# Substitutions along a minibinder's interface with a Streptomyces protein

An arginine on a loop of our target offers a binder both a charged tip to pair with and a long stem to lean against. The target is a pyridoxamine 5'-phosphate oxidase family protein from Streptomyces, and our design is a helical minibinder of 66 residues.

Target sequence: MSRARVELRAATRAFLTSPHPAAFTTLRPDGTPHVTPVRFTFDAATGLVRVTTRAGARKARNVVAGGPAAPVALCQADGFRWVTLEGRAAVTDDPARLAEAIRRYSDRYGADPPAPPDLVVVEIAVDRVLSRDL

Starting binder: MLREFIEDAIERIKKELKNEDISGEKARRLRKALSTLQNVLAGDIYSNKGIDAAIMAIEEVDELAD

Predicted structure:
Amino acid sequence: MSRARVELRAATRAFLTSPHPAAFTTLRPDGTPHVTPVRFTFDAATGLVRVTTRAGARKARNVVAGGPAAPVALCQADGFRWVTLEGRAAVTDDPARLAEAIRRYSDRYGADPPAPPDLVVVEIAVDRVLSRDL
Amino acid sequence: MLREFIEDAIERIKKELKNEDISGEKARRLRKALSTLQNVLAGDIYSNKGIDAAIMAIEEVDELAD
Repeated sequence: MSRARVELRAATRAFLTSPHPAAFTTLRPDGTPHVTPVRFTFDAATGLVRVTTRAGARKARNVVAGGPAAPVALCQADGFRWVTLEGRAAVTDDPARLAEAIRRYSDRYGADPPAPPDLVVVEIAVDRVLSRDL
Repeated sequence: MLREFIEDAIERIKKELKNEDISGEKARRLRKALSTLQNVLAGDIYSNKGIDAAIMAIEEVDELAD
């Protein structure tokens, strides 16, 4: 698979730092979509989106069921402006990657994420960006 | 968008709680989620605490309907 370089305009990058939750779409094992609000961080240098969640959450289970590169989408909207990040996801509980996700969350939102005992990170390698008015 | 997710989750909880076959544990967890979501709507839903509480409660409702 050819890797597309995700280049973001300055306005798009700025919008992605706003505090608004995003709608995160994963696929259930039967192929139907599941959509819930999430908070996330985006690392423009690597193209990686991080979502902290519980291992037992539907979104995490959907990503695990979808294999090592489960298709996902994340849309952050504010009025008629929006950005959709599409990509491939996997779940990890690696302590170093969890610590990095927590640090990035705290930097963006000013507080640590909720940290239940089964905290995991959904890591999304963004390969396509769609937007309106950005 | 977050308000609509909250309101939809509240309506799902109310519907589930009317089911006479609901287990006591499921009902308890749903009532806790309902209280959380109603408190968030009564306060500032766009505060950090409000957003985190709402997302966690919506996740709980979603898992219980799974």

That arginine is R39, and the binder's third helix runs from it, past the target's strand at V35 to V38, to a basic patch around R54 and R58. Every structure and binding change here is computed, with nothing measured at the bench. Each round modifies the best design so far, called the reference.

## Round 1: M56->L

Binder M56, in helix 3, rests on target P114. With leucine in its place, predicted affinity is essentially unchanged. Leucine reaches the same proline, suggesting that either hydrophobic side chain serves. The reference keeps M56.

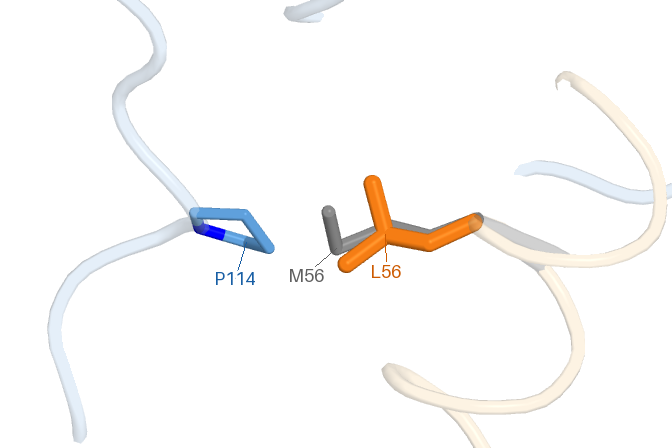
M56->L beside target P114, with the old side chain in gray, the new one in orange and the target in blue. These views use one predicted model apiece and draw its polar contacts as dashes; the text follows the consensus of the predictions, so the two can differ.

## Round 2: E7->L + I51->T + E63->K

Binder E7, in helix 1, has no lasting target contact. In helix 3, I51 touches target P21 and R39, while E63 forms a salt bridge with target R54 and a hydrogen bond to the A57 backbone. Carrying these substitutions, the binder is predicted to bind like the reference, which stays.

T51 touches only R39, binder I55 loses that arginine, and K63 puts a positive charge near R54. Tolerating this reversal hints that the original salt bridge contributes little.

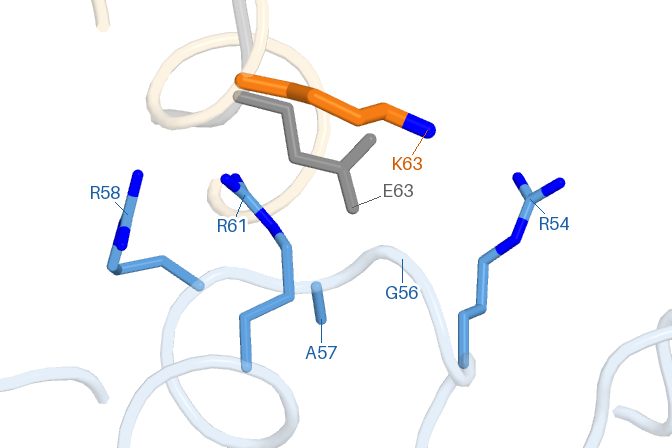
E63->K with target R54, G56, A57, R58 and R61.

## Round 3: E63->M

Binder E63, the partner of target R54 and A57, now changes alone. The predicted effect is an increase in binding, and this variant becomes the reference.

Methionine lies against target R54, G56 and A57. R54 also gains a salt bridge with binder E60 and contact with binder E59, although the binder's positive R29 is now nearby. A flexible, nonpolar side chain plausibly suits this surface while E60 takes over the charge pairing.

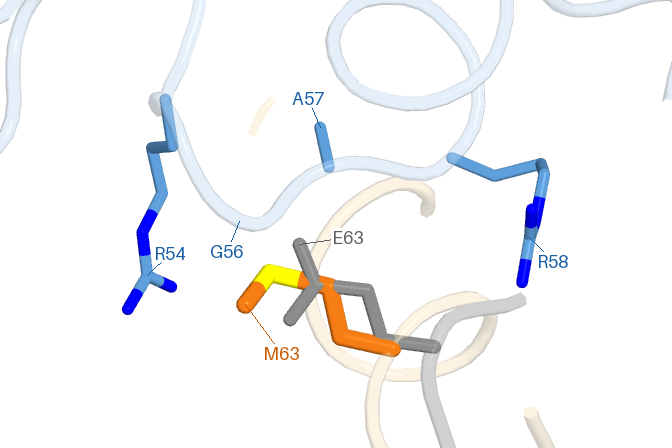
E63->M with target R54, G56, A57 and R58.

## Round 4: M63->D

Binder M63, covering target R54, G56 and A57, becomes aspartate. Affinity is estimated to be lower than the reference's, so M63 stays. Aspartate pairs with R54, but binder E59 and E60 lose their hold on it. A short acid seems a poor exchange for those contacts and methionine's packing.

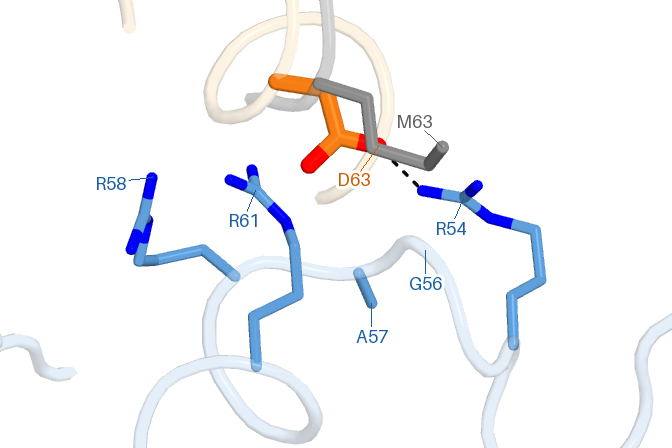
M63->D with target R54, G56, A57, R58 and R61.

## Round 5: K15->E + M63->T + A65->L

Binder K15 in helix 1 and A65 in helix 3 lack stable target contacts, whereas M63 covers target R54, G56 and A57. In the model, this combination leaves binding no better or worse, and it is not kept.

Threonine only grazes G56 and A57, binder D62 loses its packing against target H34, and E15 and L65 find no partner. Either threonine is tolerated or the other substitutions compensate.

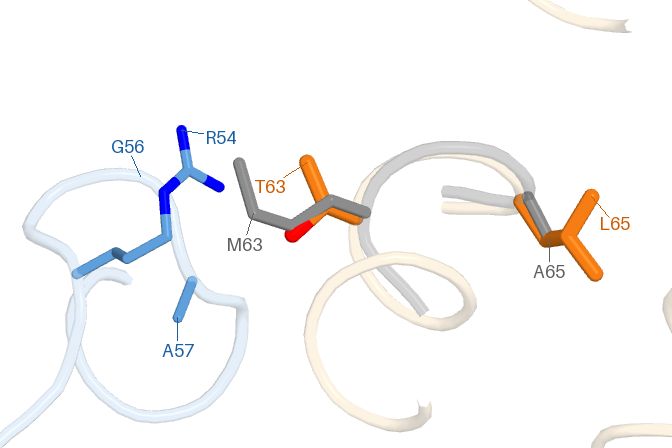
M63->T + A65->L with target R54, G56 and A57.

## Round 6: F5->L + D52->S + D66->E

Binder F5, in helix 1, spans target V35, T36 and P37. D52, in helix 3, pairs with target R39, hydrogen-bonds to Y105 and touches P114. The binder's terminal D66 pairs with target R58 and R61. Computed affinity declines steeply, and the reference stands.

L5 reaches only P37, S52 merely brushes the old partners, and binder M1 and L2 lose contacts. Since E66 preserves its salt bridges, the other substitutions are likelier causes, though neither is isolated.

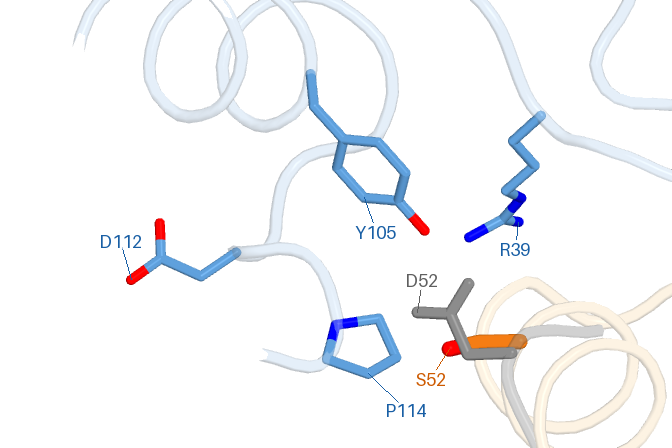
D52->S with target R39, Y105, D112 and P114.

## Round 7: L34->K

Binder L34, in helix 2, does not engage the target. Once lysine is there, affinity is expected to stay about the same. It makes no steady contact either, which probably explains the result. L34 remains.

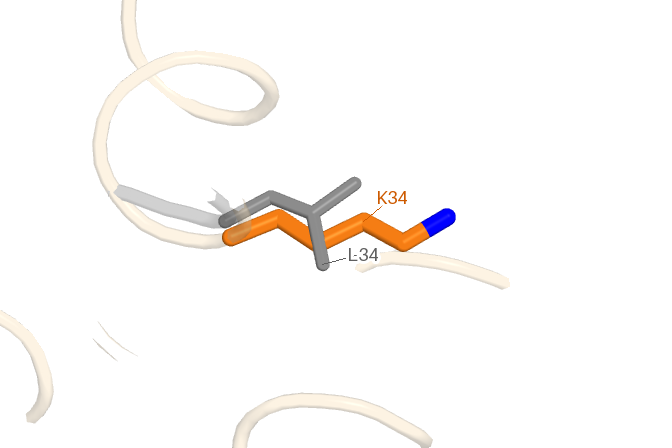
L34->K, with no target residue close enough to draw.

## Round 8: F5->T + I58->V + M63->Y

Binder F5 covers target V35 to P37, I58 in helix 3 also meets P37, and M63 lies on target R54, G56 and A57. This variant is predicted to bind far worse than the reference and is dropped.

Its placement on the target is too uncertain to read contacts from. Shrinking both F5 and I58 may undermine packing around P37, but the tyrosine could also contribute.

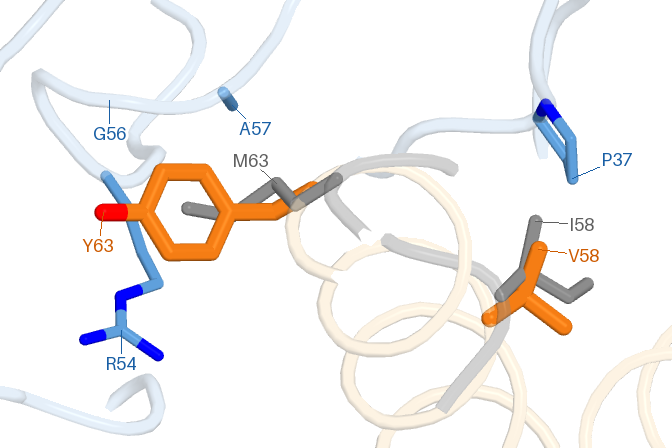
M63->Y + I58->V with target P37, R54, G56 and A57.

## Round 9: M56->A + E59->R + D66->N

Binder M56 touches target P114, and D66 pairs with target R58 and R61. Binder E59 hydrogen-bonds to target T53, pairs with target K59 and leans on R54 and A57. The predicted change is a large decrease in binding, so the reference holds.

A56 falls short of P114, R59 keeps the packing but loses the polar bonds, and N66 only skims its arginines. Binder E60 also loses its salt bridge. Removing acids and adding a positive charge probably suits this basic patch poorly.

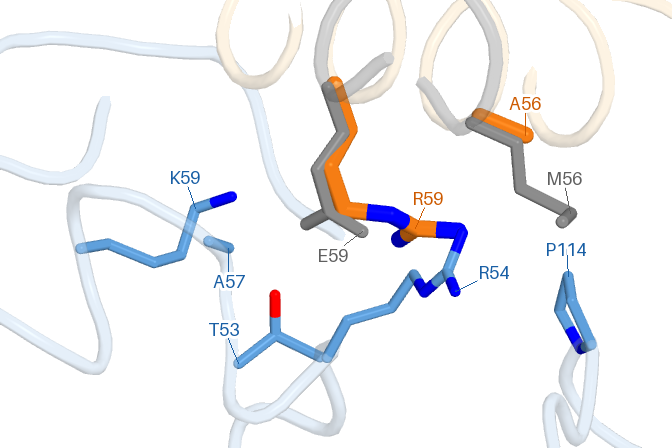
E59->R + M56->A with target T53, R54, A57, K59 and P114.

## Round 10: K26->E + I51->V + A65->I

Binder I51 touches target P21 and R39, while K26 in helix 2 and A65 have no regular partner. The variant's affinity is estimated to be higher, and all three substitutions enter the reference.

V51 touches only R39, and neither E26 nor I65 engages the target. Binder D66 trades target R61 for a salt bridge with R28 and a backbone hydrogen bond to R58. Binder I55 and E59 lose packing on target R39 and R54, respectively. The rearranged tail may help, but the contacts single out no substitution.

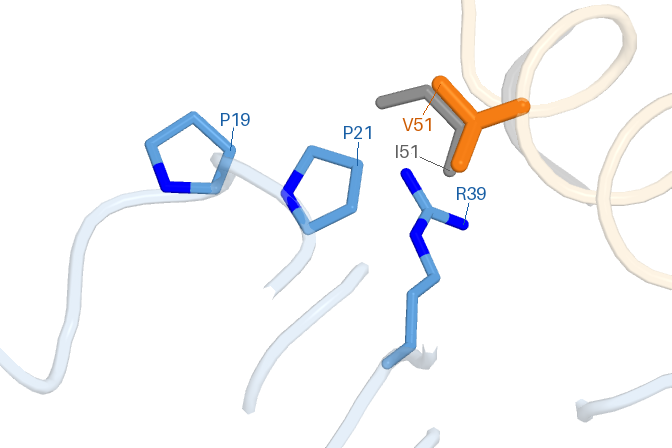
I51->V with target P19, P21 and R39.

## Round 11: Y46->D

Binder Y46 sits in a loop without a consistent target contact. In the model, aspartate leaves binding about where it was. It also finds no partner, so this position seems peripheral. Y46 stays.

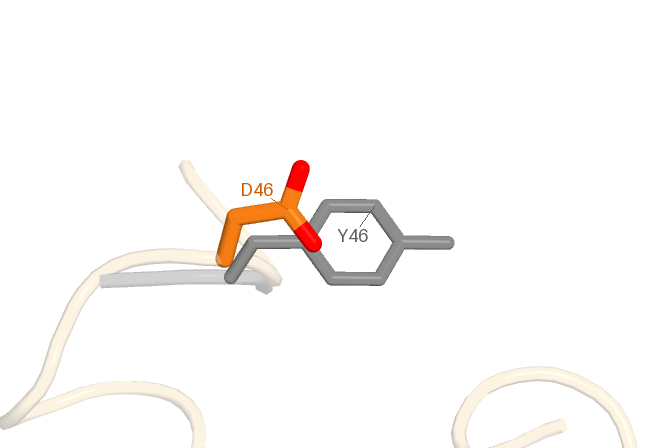
Y46->D, with no target residue near enough to show.

## Round 12: D52->E

Binder D52 engages target R39, Y105 and P114. With glutamate, computed affinity declines, so D52 is retained. The local contacts survive, but distant binder D66 loses its salt bridge to target R28 and backbone bond to R58. The longer side chain may shift how the helix sits.

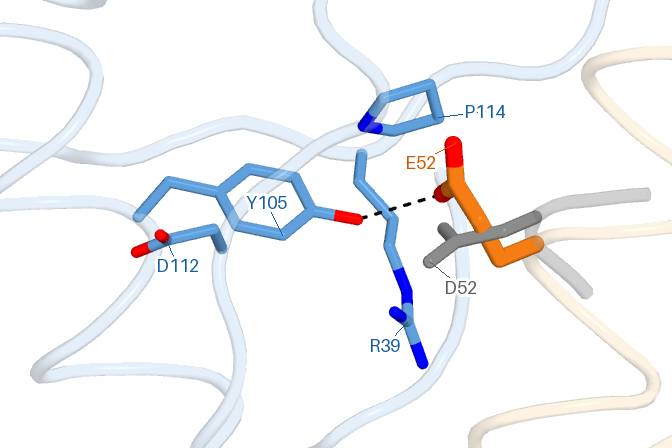
D52->E with target R39, Y105, D112 and P114.

## Round 13: V51->I + M63->E + I65->A

Binder V51 touches target R39, M63 covers target R54, G56 and A57, and I65 has no steady partner. Once all three revert to their starting residues, affinity is expected to be much lower. The reference is unchanged.

I51 regains target P21 and E63 pairs with R54, but binder E60 loses that arginine, while M1 and D66 also lose contacts. This fits rounds 3 and 4, where an acid at position 63 trails methionine, though the other reversions may add to the drop.

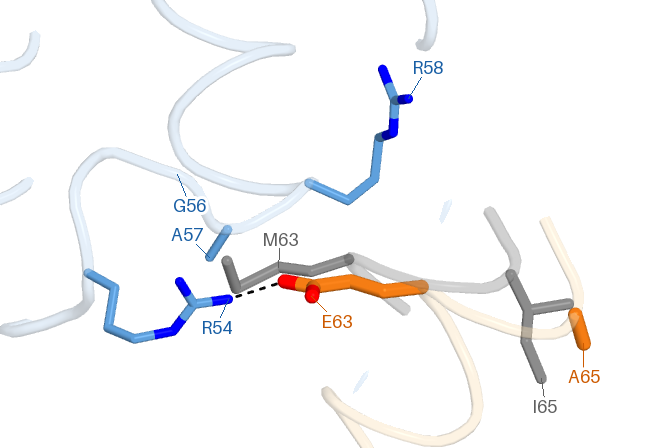
M63->E + I65->A with target R54, G56, A57 and R58.

## Round 14: M63->P

Proline replaces binder M63 over target R54, G56 and A57. Carrying it, the binder is predicted to bind far worse, and M63 stays. Proline makes only glancing contact with target R61, and binder D66 loses its backbone bond to target R58. Lacking an amide hydrogen, proline probably distorts the helix end.

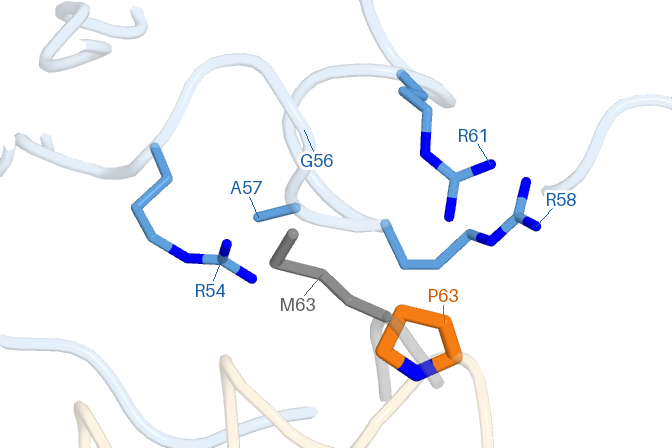
M63->P with target R54, G56, A57, R58 and R61.

## Round 15: F5->Y

Binder F5, lying across target V35, T36 and P37, gains a hydroxyl. The prediction is a decrease in binding, so F5 remains. Tyrosine touches the same residues, while binder D66 loses its salt bridge to target R58. The local contacts don't explain the decline, though burying a hydroxyl may be costly.

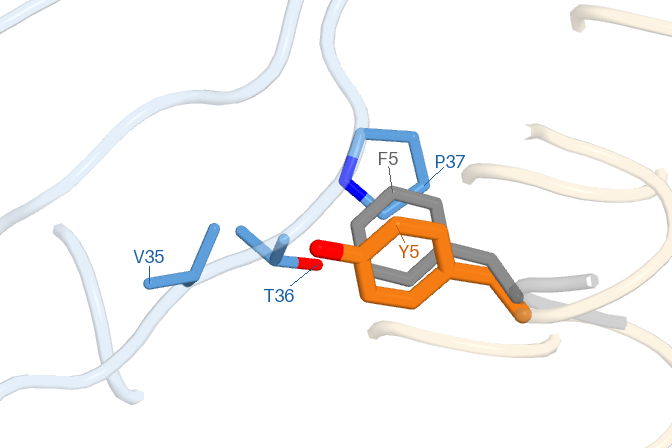
F5->Y with target V35, T36 and P37.

## Round 16: D66->M

Binder D66 pairs with target R28 and R58. The methionine variant's affinity is estimated to be below the reference's, and it is set aside. M66 makes no lasting contact, suggesting that these arginines need a negative side chain to hold the tail.

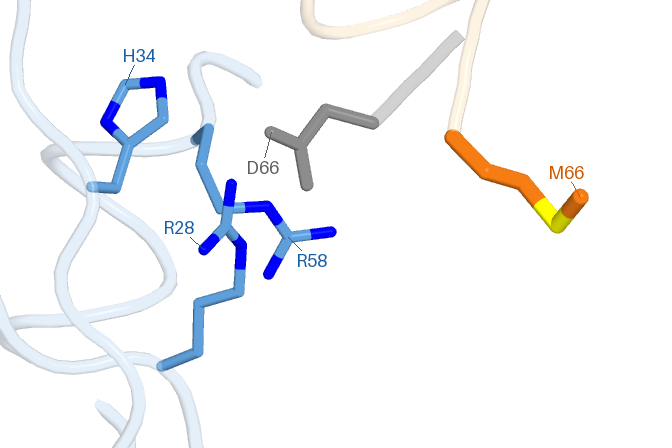
D66->M with target R28, H34 and R58.

## Round 17: F5->I + N48->L + I58->V

Binder F5 spans target V35 to P37, and I58 meets P37. N48, in helix 3, hydrogen-bonds to target R39 and the Y109 backbone. In the model, these substitutions leave the binder much worse at binding, and none is kept.

I5 touches only P37, V58 shifts to target T36, and L48 retains R39 through packing and a backbone bond but loses Y109. Reduced strand coverage and the missing amide could both matter.

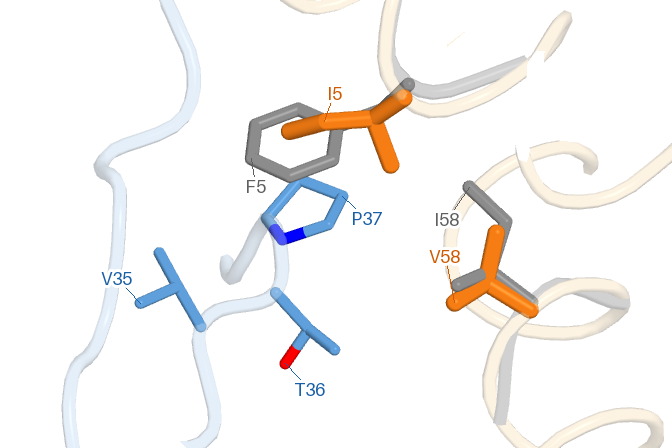
F5->I + I58->V with target V35, T36 and P37.

## Round 18: M63->W

Binder M63, against target R54, G56 and A57, becomes tryptophan. Computed affinity falls relative to the reference, which keeps methionine. Tryptophan touches the same residues, so contacts alone give no reason. Its rigid bulk may fit less comfortably.

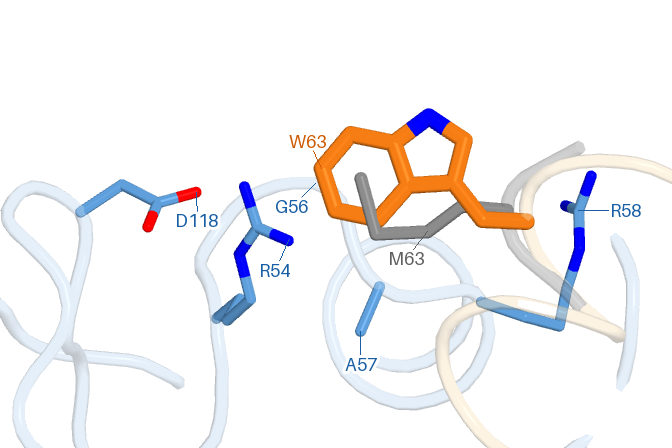
M63->W with target R54, G56, A57, R58 and D118.

## The final design: K26->E + I51->V + E63->M + A65->I

The best design comes from round 10. It has a confidently modelled interface and is predicted to bind far better than the starting binder.

Final binder: MLREFIEDAIERIKKELKNEDISGEEARRLRKALSTLQNVLAGDIYSNKGVDAAIMAIEEVDMLID

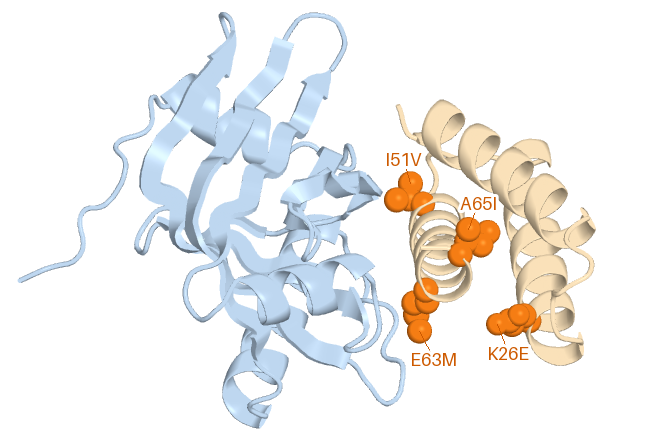
The whole complex, with the target in pale blue, the binder in pale orange and side chains that differ from the start as orange spheres.

## What this target wants

The predictions favor hydrophobic cover on the target's V35 to V38 strand, supplied by binder L2, F5, I55 and I58. Phenylalanine is preferred at position 5: tyrosine fares worse, and every combination with a smaller residue there fares far worse.

Around target R39, they favor keeping the binder's N48 amide and the short acid D52, for which even glutamate falls short. The target's basic residues are met by binder E59, E60 and D66, and variants that remove the terminal acid lose ground. Binder position 63 is the exception amid these charges, favoring flexible, uncharged methionine, with threonine tolerated in one combination.

Binder positions 34, 46 and 56 each accept the single substitution tried. For predicted affinity, the things to avoid are shrinking F5, stripping the acids that face the target's arginines and lysine, and placing an acid, a proline or a bulky aromatic at position 63.